Scientist: How can a binder cover exposed hydrophobic side chains while also satisfying the polar groups between them? That is the problem at this site on the IIA component of a mannose/fructose/sorbose family phosphotransferase system from Erysipelotrichales.

The target is MQNSLLVITHGAFAQALLSTAEMIFGEQKNISSLTLMPGMQIEDFRLKIEDYIVKHENDNILILVDLLSGSPFNSVIPQLQNERIYVVTGVNLPMLLEVGMQKDKIGFEELCSLAKTSGIAGIVTKDDILKGSE

The starting minibinder is MTFKEIVREAMKKAFGDEEIDEEEFEELYEELEKEAIKVFEDNKANLEGATEEQYEEYANRQLARILAALANIKAYEIYKKRGGGVPEFLDFQ

Predicted complex (target, then binder):
């Protein structure tokens, strides 16, 4: 089974995030985005997710979501019992970059853990950076 | 919305026209609240220098978000167990 990534968000954020990531690590296969745009029915968005999952039936799928409890998150709740599907919220560029670069090199369980840790690790402050200079 | 209102809205999705027993709702709410607090404590930010009011506002926002997610997950589980057909989670009827 290969690993696939799906980024889902309110608005155009998923597409912008993926386009930005591709500027940095180049075009990658099996990374996709779906956007819940203003005026889109939640049912139609959920059906697009289900279609993606069917098309990737032989894959493990890591779904990266913008916001806990938002409509994109709620749309994947039916999938939380599926062992080949994993969900991580709070997607950011460090998260997408690291899991995108590693998805074809490590197992799915490790990839899912990496998403959370890399997203958090990619956030540093001035104080964090300057501690070592004291 | 209050925390109980968040859970009631989710349970309306699971039960549709059926009324939930108030004792059953209270037991469910207490269970979900305990779970939400655990998730919050395991993942909360360190708010150095925050006033008590600032910390409470932060905690309430995070707990509301966590509770909404847990309640909707539970609502789907109940809906599915009751023989719900196609899961249209946000549009339970």
């Amino acid at each position: 089974m290969q690993n696939s990534l799906l980024v889902i968000t309110h608005g155009a954020f998923a597409q912008a995030l993926l386009s930005t990531a591709e500027m940095i690590f180049g075009e990658q296969k099996n990374i996709s985005s779906l956007t819940l745009m203003p005026g889109m029915q939640i049912e139609d968005f959920r059906l697009k997710i289900e279609d993606y999952i069917v098309k990737h039936e032989n894959d493990n799928i890591l779904i990266l979501v913008d916001l806990l409890s938002g409509s994109p998150f709620n749309s994947v709740i039916p999938q939380l019992q599926n062992e080949r599907i994993y969900v991580v919220t709070g997607v950011n560029l460090p998260m997408l970059l690291e899991v995108g670069m590693q998805k074809d090199k490590i197992g799915f369980e490790e990839l899912c853990s990496l998403a959370k840790t890399s997203g958090i690790a990619g956030i540093v402050t001035k104080d964090d950076i300057l501690k070592g200079s004291e | 919305m209050t925390f109980k209102e968040i859970v009631r809205e989710a349970m309306k999705k699971a039960f549709g026209d059926e009324e939930i027993d108030e004792e059953e709702f209270e037991e469910l709410y207490e269970e979900l609240e305990k779970e939400a607090i655990k998730v919050f404590e395991d993942n909360k930010a360190n708010l150095e220098g925050a006033t008590e009011e600032q910390y409470e506002e932060y905690a309430n926002r995070q707990l509301a978000r966590i509770l909404a997610a847990l309640a909707n997950i539970k609502a789907y589980e109940i809906y599915k167990k009751r023989g719900g057909g196609v899961p249209e989670f946000l549009d339970f009827q």

Colleague: The binder's third helix lies against target L67, L68, F73, I77 and L80, and its C-terminal loop reaches target N74. All structures and binding effects here are computed predictions, not experimental measurements.

Scientist: What about R65Q+I73N? In that helix, binder R65 rests on target L67 and L68, and binder I73 on target I77 and L80.

Colleague: The pair is predicted to impair binding. No reliable pose emerges; a polar amide probably suits that hydrophobic patch poorly, though either substitution could be responsible.

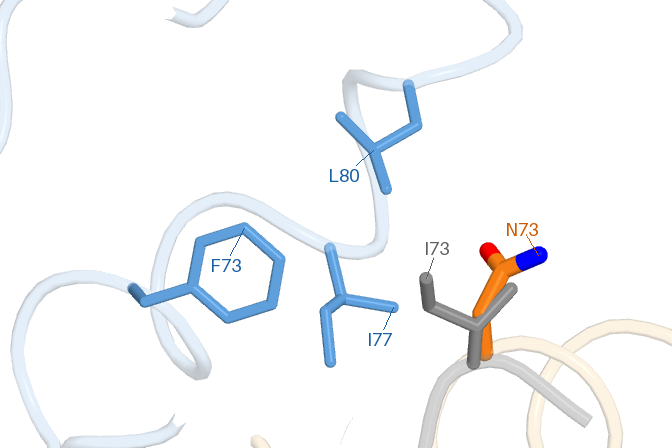
I73N near target F73, I77 and L80, with the old side chain gray, the new one orange and target residues blue. The close-ups each come from a single predicted structure, whose polar contacts are dashed; the text follows the consensus of the predictions, so the two can differ.

Scientist: And N72Q+I73F? Binder N72 hydrogen-bonds to target N74, next to where binder I73 meets target I77 and L80.

Colleague: This variant is predicted to bind worse. Its placement is uncertain, but two larger side chains may crowd the helix face.

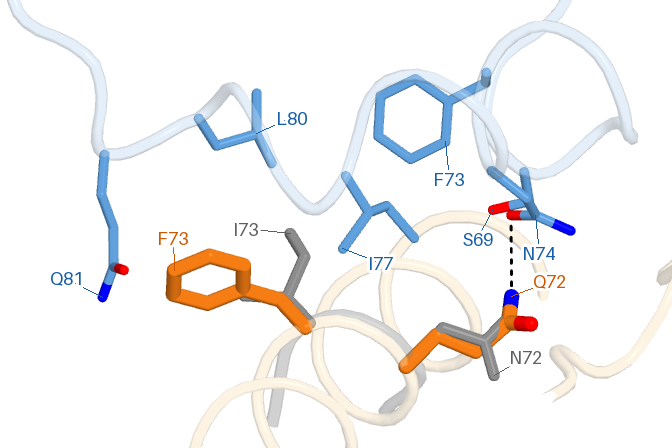
N72Q+I73F near target F73, N74, I77 and L80.

Scientist: What does L90F do? Binder L90, in the terminal loop, touches target I42 and N74.

Colleague: It is predicted to stabilize the complex greatly, and becomes the best design so far. The F90 backbone hydrogen-bonds to target N74. Binder R65 gains hydrogen bonds to target L68 and S69, while binder V86 settles on target R46 and binder P87 loses its bond there. The ring may act indirectly, by reshaping the loop.

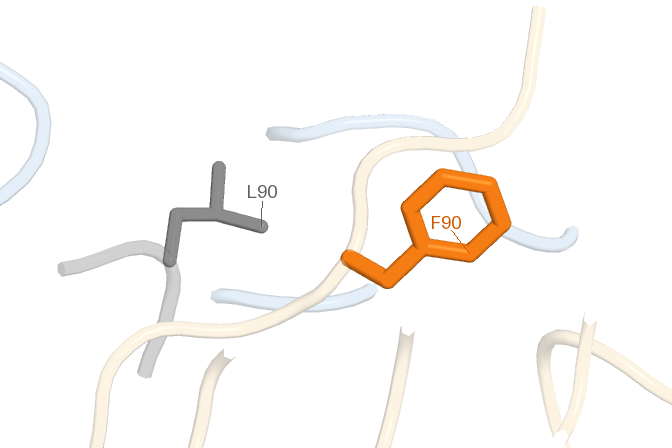
L90F, with the old binder overlaid on the new pose.

Scientist: On that design, how about A68Q+V86E? Binder A68 grazes target S69 from the helix, and binder V86 lies on target R46 and P78.

Colleague: Together they are predicted to be very harmful. Q68 reaches target S69, but E86 hardly meets either partner, and binder D91 loses its bond to target N74. Valine's nonpolar contact may be worth more than a charge near arginine.

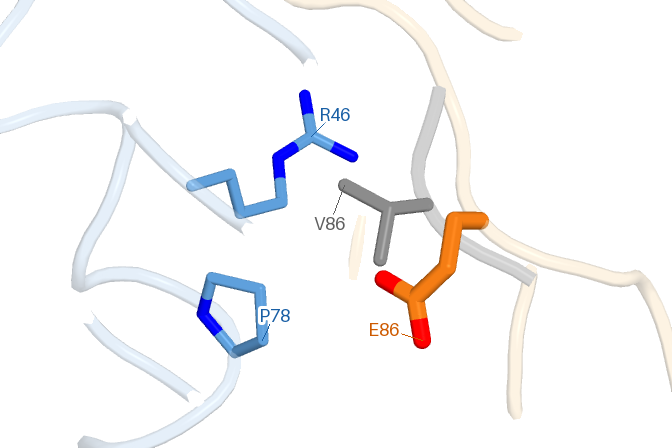
V86E near target R46 and P78.

Scientist: R65K+F92T? Binder R65 bonds to target L68 and S69, and binder F92 pairs backbones with target S69.

Colleague: They are predicted to be harmless but no advance, so neither is kept. Both new residues bond to target S69, though the L68 contact goes. Lysine may partly stand in for arginine.

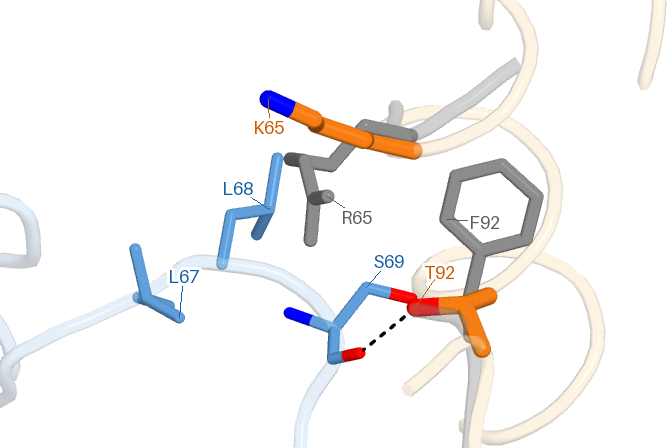
R65K+F92T near target L67, L68 and S69.

Scientist: N46P+F90Y? Binder N46 sits in a loop without steady target contact, and the F90 backbone bonds to target N74.

Colleague: This pair is predicted to improve binding and is carried forward. Y90 keeps the backbone bond, P46 makes no lasting contact, and binder D91 loses its bond to target N74. The contacts don't explain the gain.

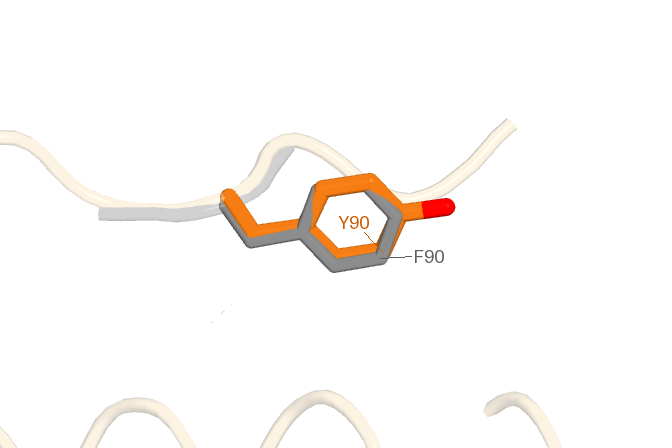
F90Y, with no target residue close enough to show.

Scientist: What if N72D alters the binder amide that bonds to target N74?

Colleague: That is predicted to destabilize the complex severely. D72 only brushes target N74 and I77. Aspartate is similar in size but cannot donate a hydrogen bond, and its charge probably sits badly beside isoleucine.

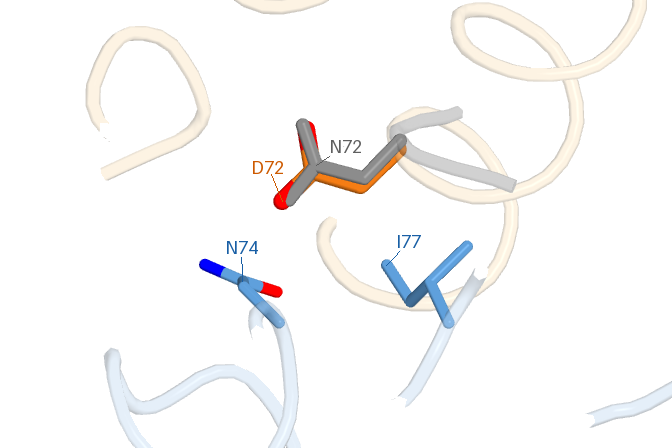
N72D near target N74 and I77.

Scientist: R65N+Y90H? Binder R65 contacts target L67, L68 and S69, while the Y90 backbone holds target N74.

Colleague: The variant is predicted to bind worse. H90 retains its bond, but N65 scarcely reaches the target, and binder A69 and F92 lose their bonds to target S69. Asparagine may be too short.

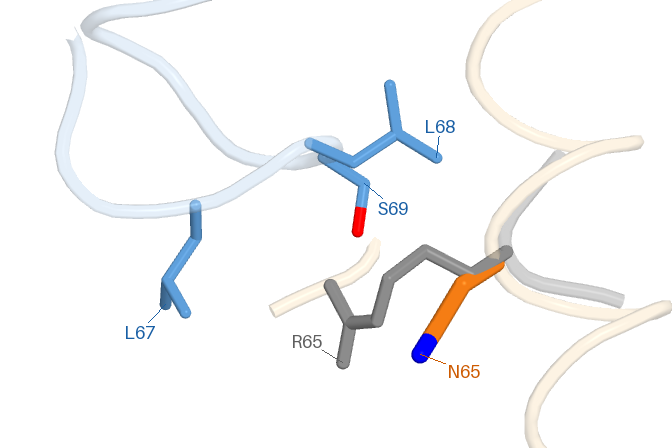
R65N near target L67, L68 and S69.

Scientist: At the tail, F92M+Q93N? Binder F92 pairs backbones with target S69, and binder Q93 has no steady partner.

Colleague: These are predicted to be helpful, giving a new best design so far. M92 keeps the pairing and also leans on target S69. N93 hydrogen-bonds to target H10 and S71, and binder D91 regains target N74. The tail seems better anchored, though credit can't be divided.

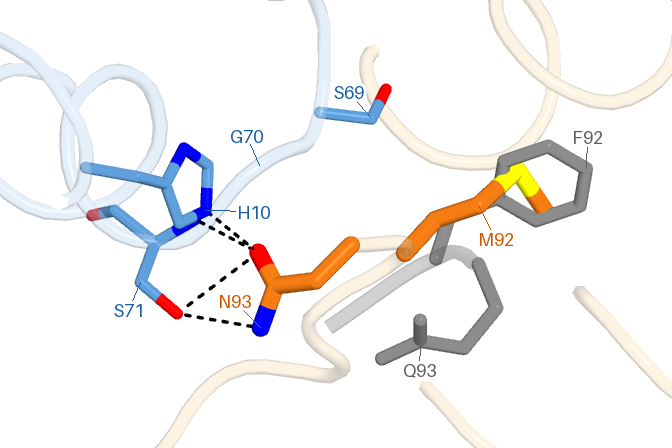
F92M+Q93N near target H10, S69, G70 and S71.

Scientist: How does N72H fare at the binder's hydrogen bond to target N74?

Colleague: It is predicted to impair binding sharply. H72 still bonds to target N74, and binder D91 gains target H10, but binder R65 lets go of target L68 and S69. The bulkier ring may nudge the helix out of place.

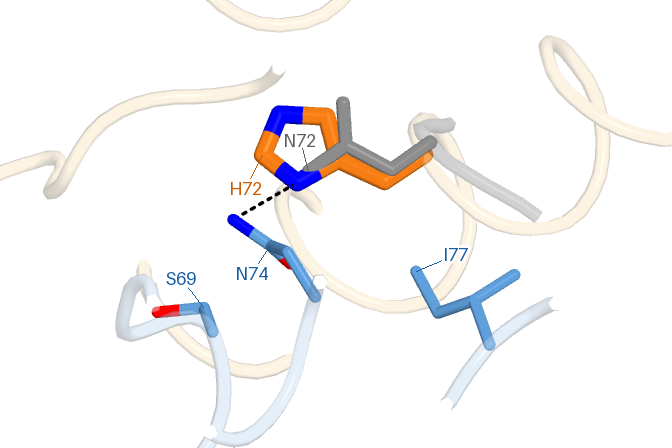
N72H near target S69, N74 and I77.

Scientist: Y76E+D91N? Binder Y76 covers target I77 and P78 from the helix, and binder D91 bonds to target S71 and N74.

Colleague: This variant is predicted to bind far worse, with no dependable pose. Putting a charge against a hydrophobic surface could be costly, as could weakening the loop's hydrogen bonds.

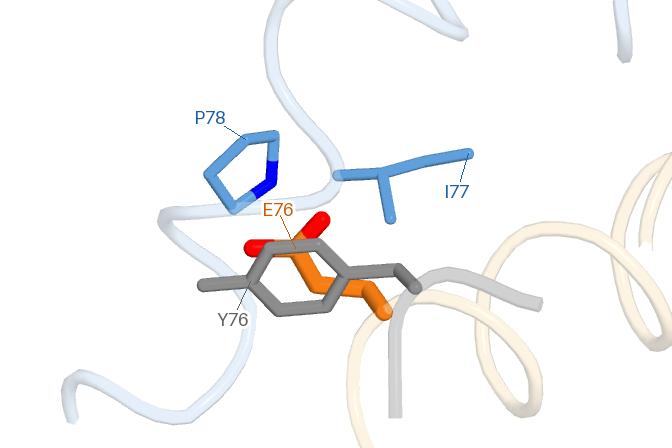
Y76E near target I77 and P78.

Scientist: R65Q+N93Q? Binder R65 holds target L67 through S69, and binder N93 bonds to target H10 and S71.

Colleague: The combination is predicted to be very harmful. The binder cannot be placed with confidence, perhaps because two anchors change at once.

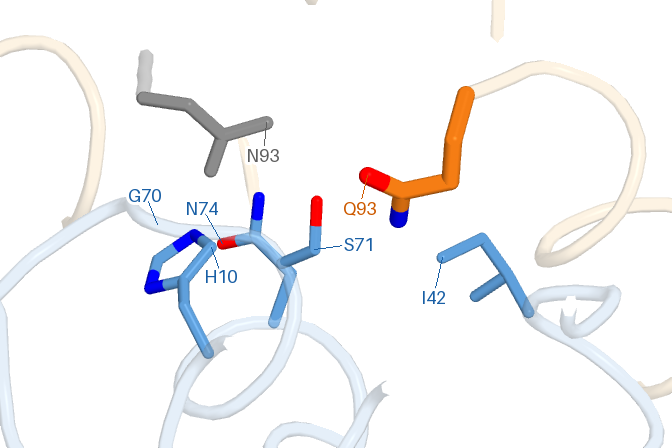
N93Q, overlaid on the earlier pose, near target H10, G70, S71 and N74.

Scientist: And M92I+N93Q, where binder M92 meets target S69 and binder N93 meets target H10 and S71?

Colleague: They are predicted to destabilize the complex greatly. I92 touches target S69 without the backbone pairing, and Q93 has no stable contact. Branching may distort the tail, or the longer amide may miss its partners.

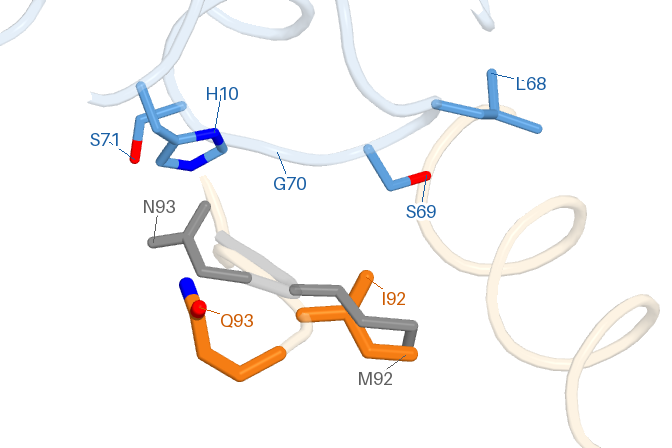
M92I+N93Q near target H10, S69 and S71.

Scientist: N72Y+Y90L? Both binder residues bond to target N74, Y90 through its backbone.

Colleague: The result is predicted to bind much worse. The pose shifts: Y72 makes only glancing contact, L90 lies on target N74, I77 and P78, and both bonds vanish, although binder D91 forms a salt bridge with target R46. Tyrosine may be too large for position 72.

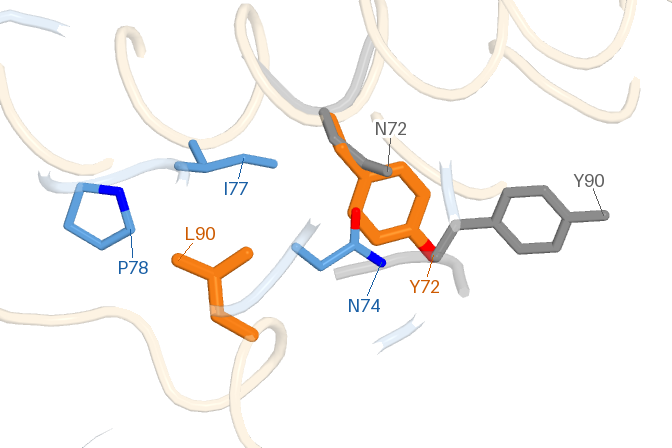
N72Y+Y90L, with the old binder overlaid on the new pose, near target N74, I77 and P78.

Scientist: K38Q? Binder K38, in the second helix, has no steady target contact.

Colleague: It is predicted to be neutral and isn't kept. Q38 makes no lasting contact either, which probably explains the indifference.

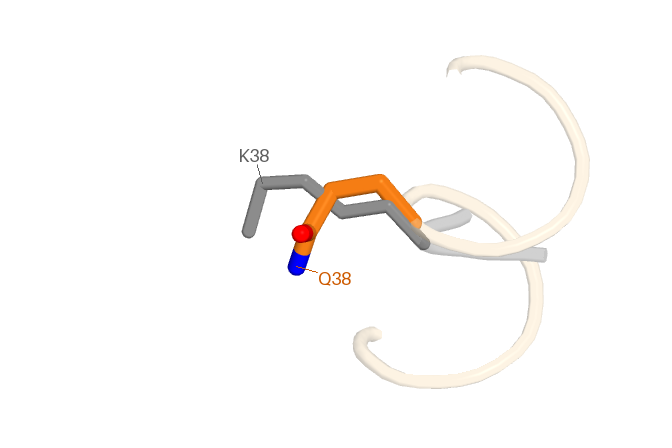
K38Q, with no target residue close enough to show.

Scientist: N72Q+V86W? Binder N72 bonds to target N74, and binder V86 touches target R46 and P78.

Colleague: These are predicted to impair binding severely. No trustworthy pose appears, and extra bulk at either position could be the cause.

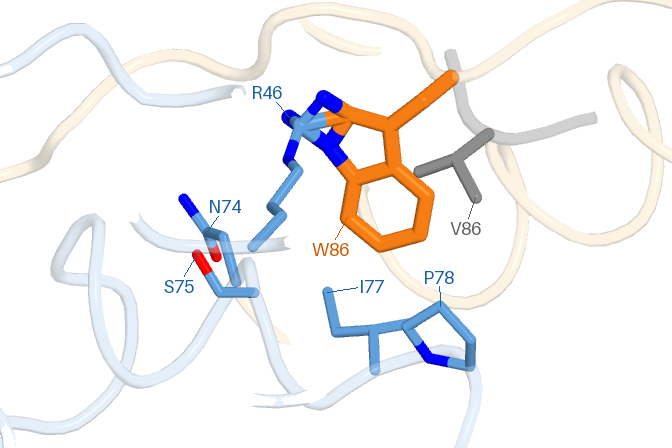
V86W near target R46, N74, I77 and P78.

Scientist: What about R65Q alone, where binder R65 spans target L67, L68 and S69?

Colleague: It is predicted to be harmful. Q65 keeps only the backbone bond to target S69. Binder D91 also loses its bond to target N74, and binder N93 its bonds to target S71. Arginine's reach probably helps seat the whole interface.

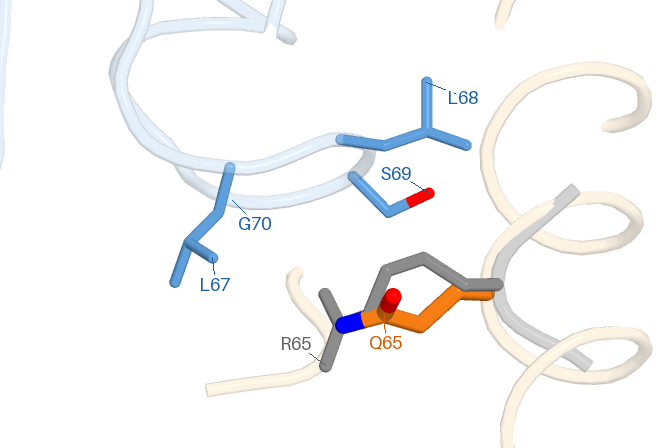
R65Q near target L67, L68, S69 and G70.

Scientist: Which design is best overall?

Colleague: The one carrying N46P+L90Y+F92M+Q93N, which is predicted to bind far better than the start, with a confidently modelled interface.

Its sequence is MTFKEIVREAMKKAFGDEEIDEEEFEELYEELEKEAIKVFEDNKAPLEGATEEQYEEYANRQLARILAALANIKAYEIYKKRGGGVPEFYDMN

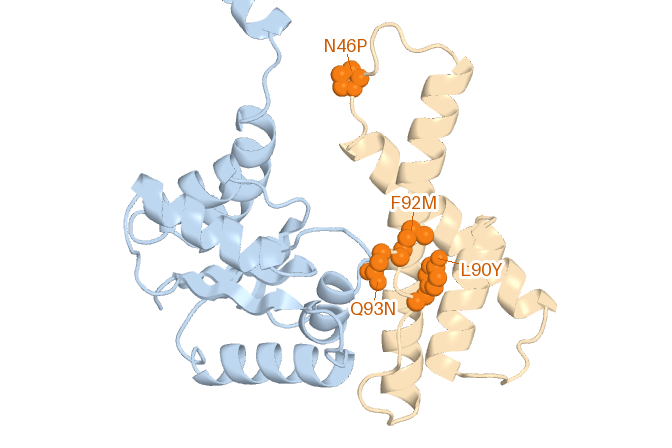
The final complex, with the target pale blue, the binder pale orange and the changed side chains as orange spheres.

Scientist: So what does this target want from a binder?

Colleague: Along the helix, the predictions favor a long, basic side chain at binder position 65, against target L67 through S69, and asparagine at 72 for target N74. They favor keeping binder I73, Y76 and V86 as hydrophobic cover for target I77, P78 and L80, though those positions change only in pairs. In the tail, they favor an aromatic residue at 90, then D91, M92 and N93, bonding to target H10, S69, S71 and N74. They disfavor charge or extra bulk at binder position 72, shorter amides at 65, and probably polar replacements over the hydrophobic patch.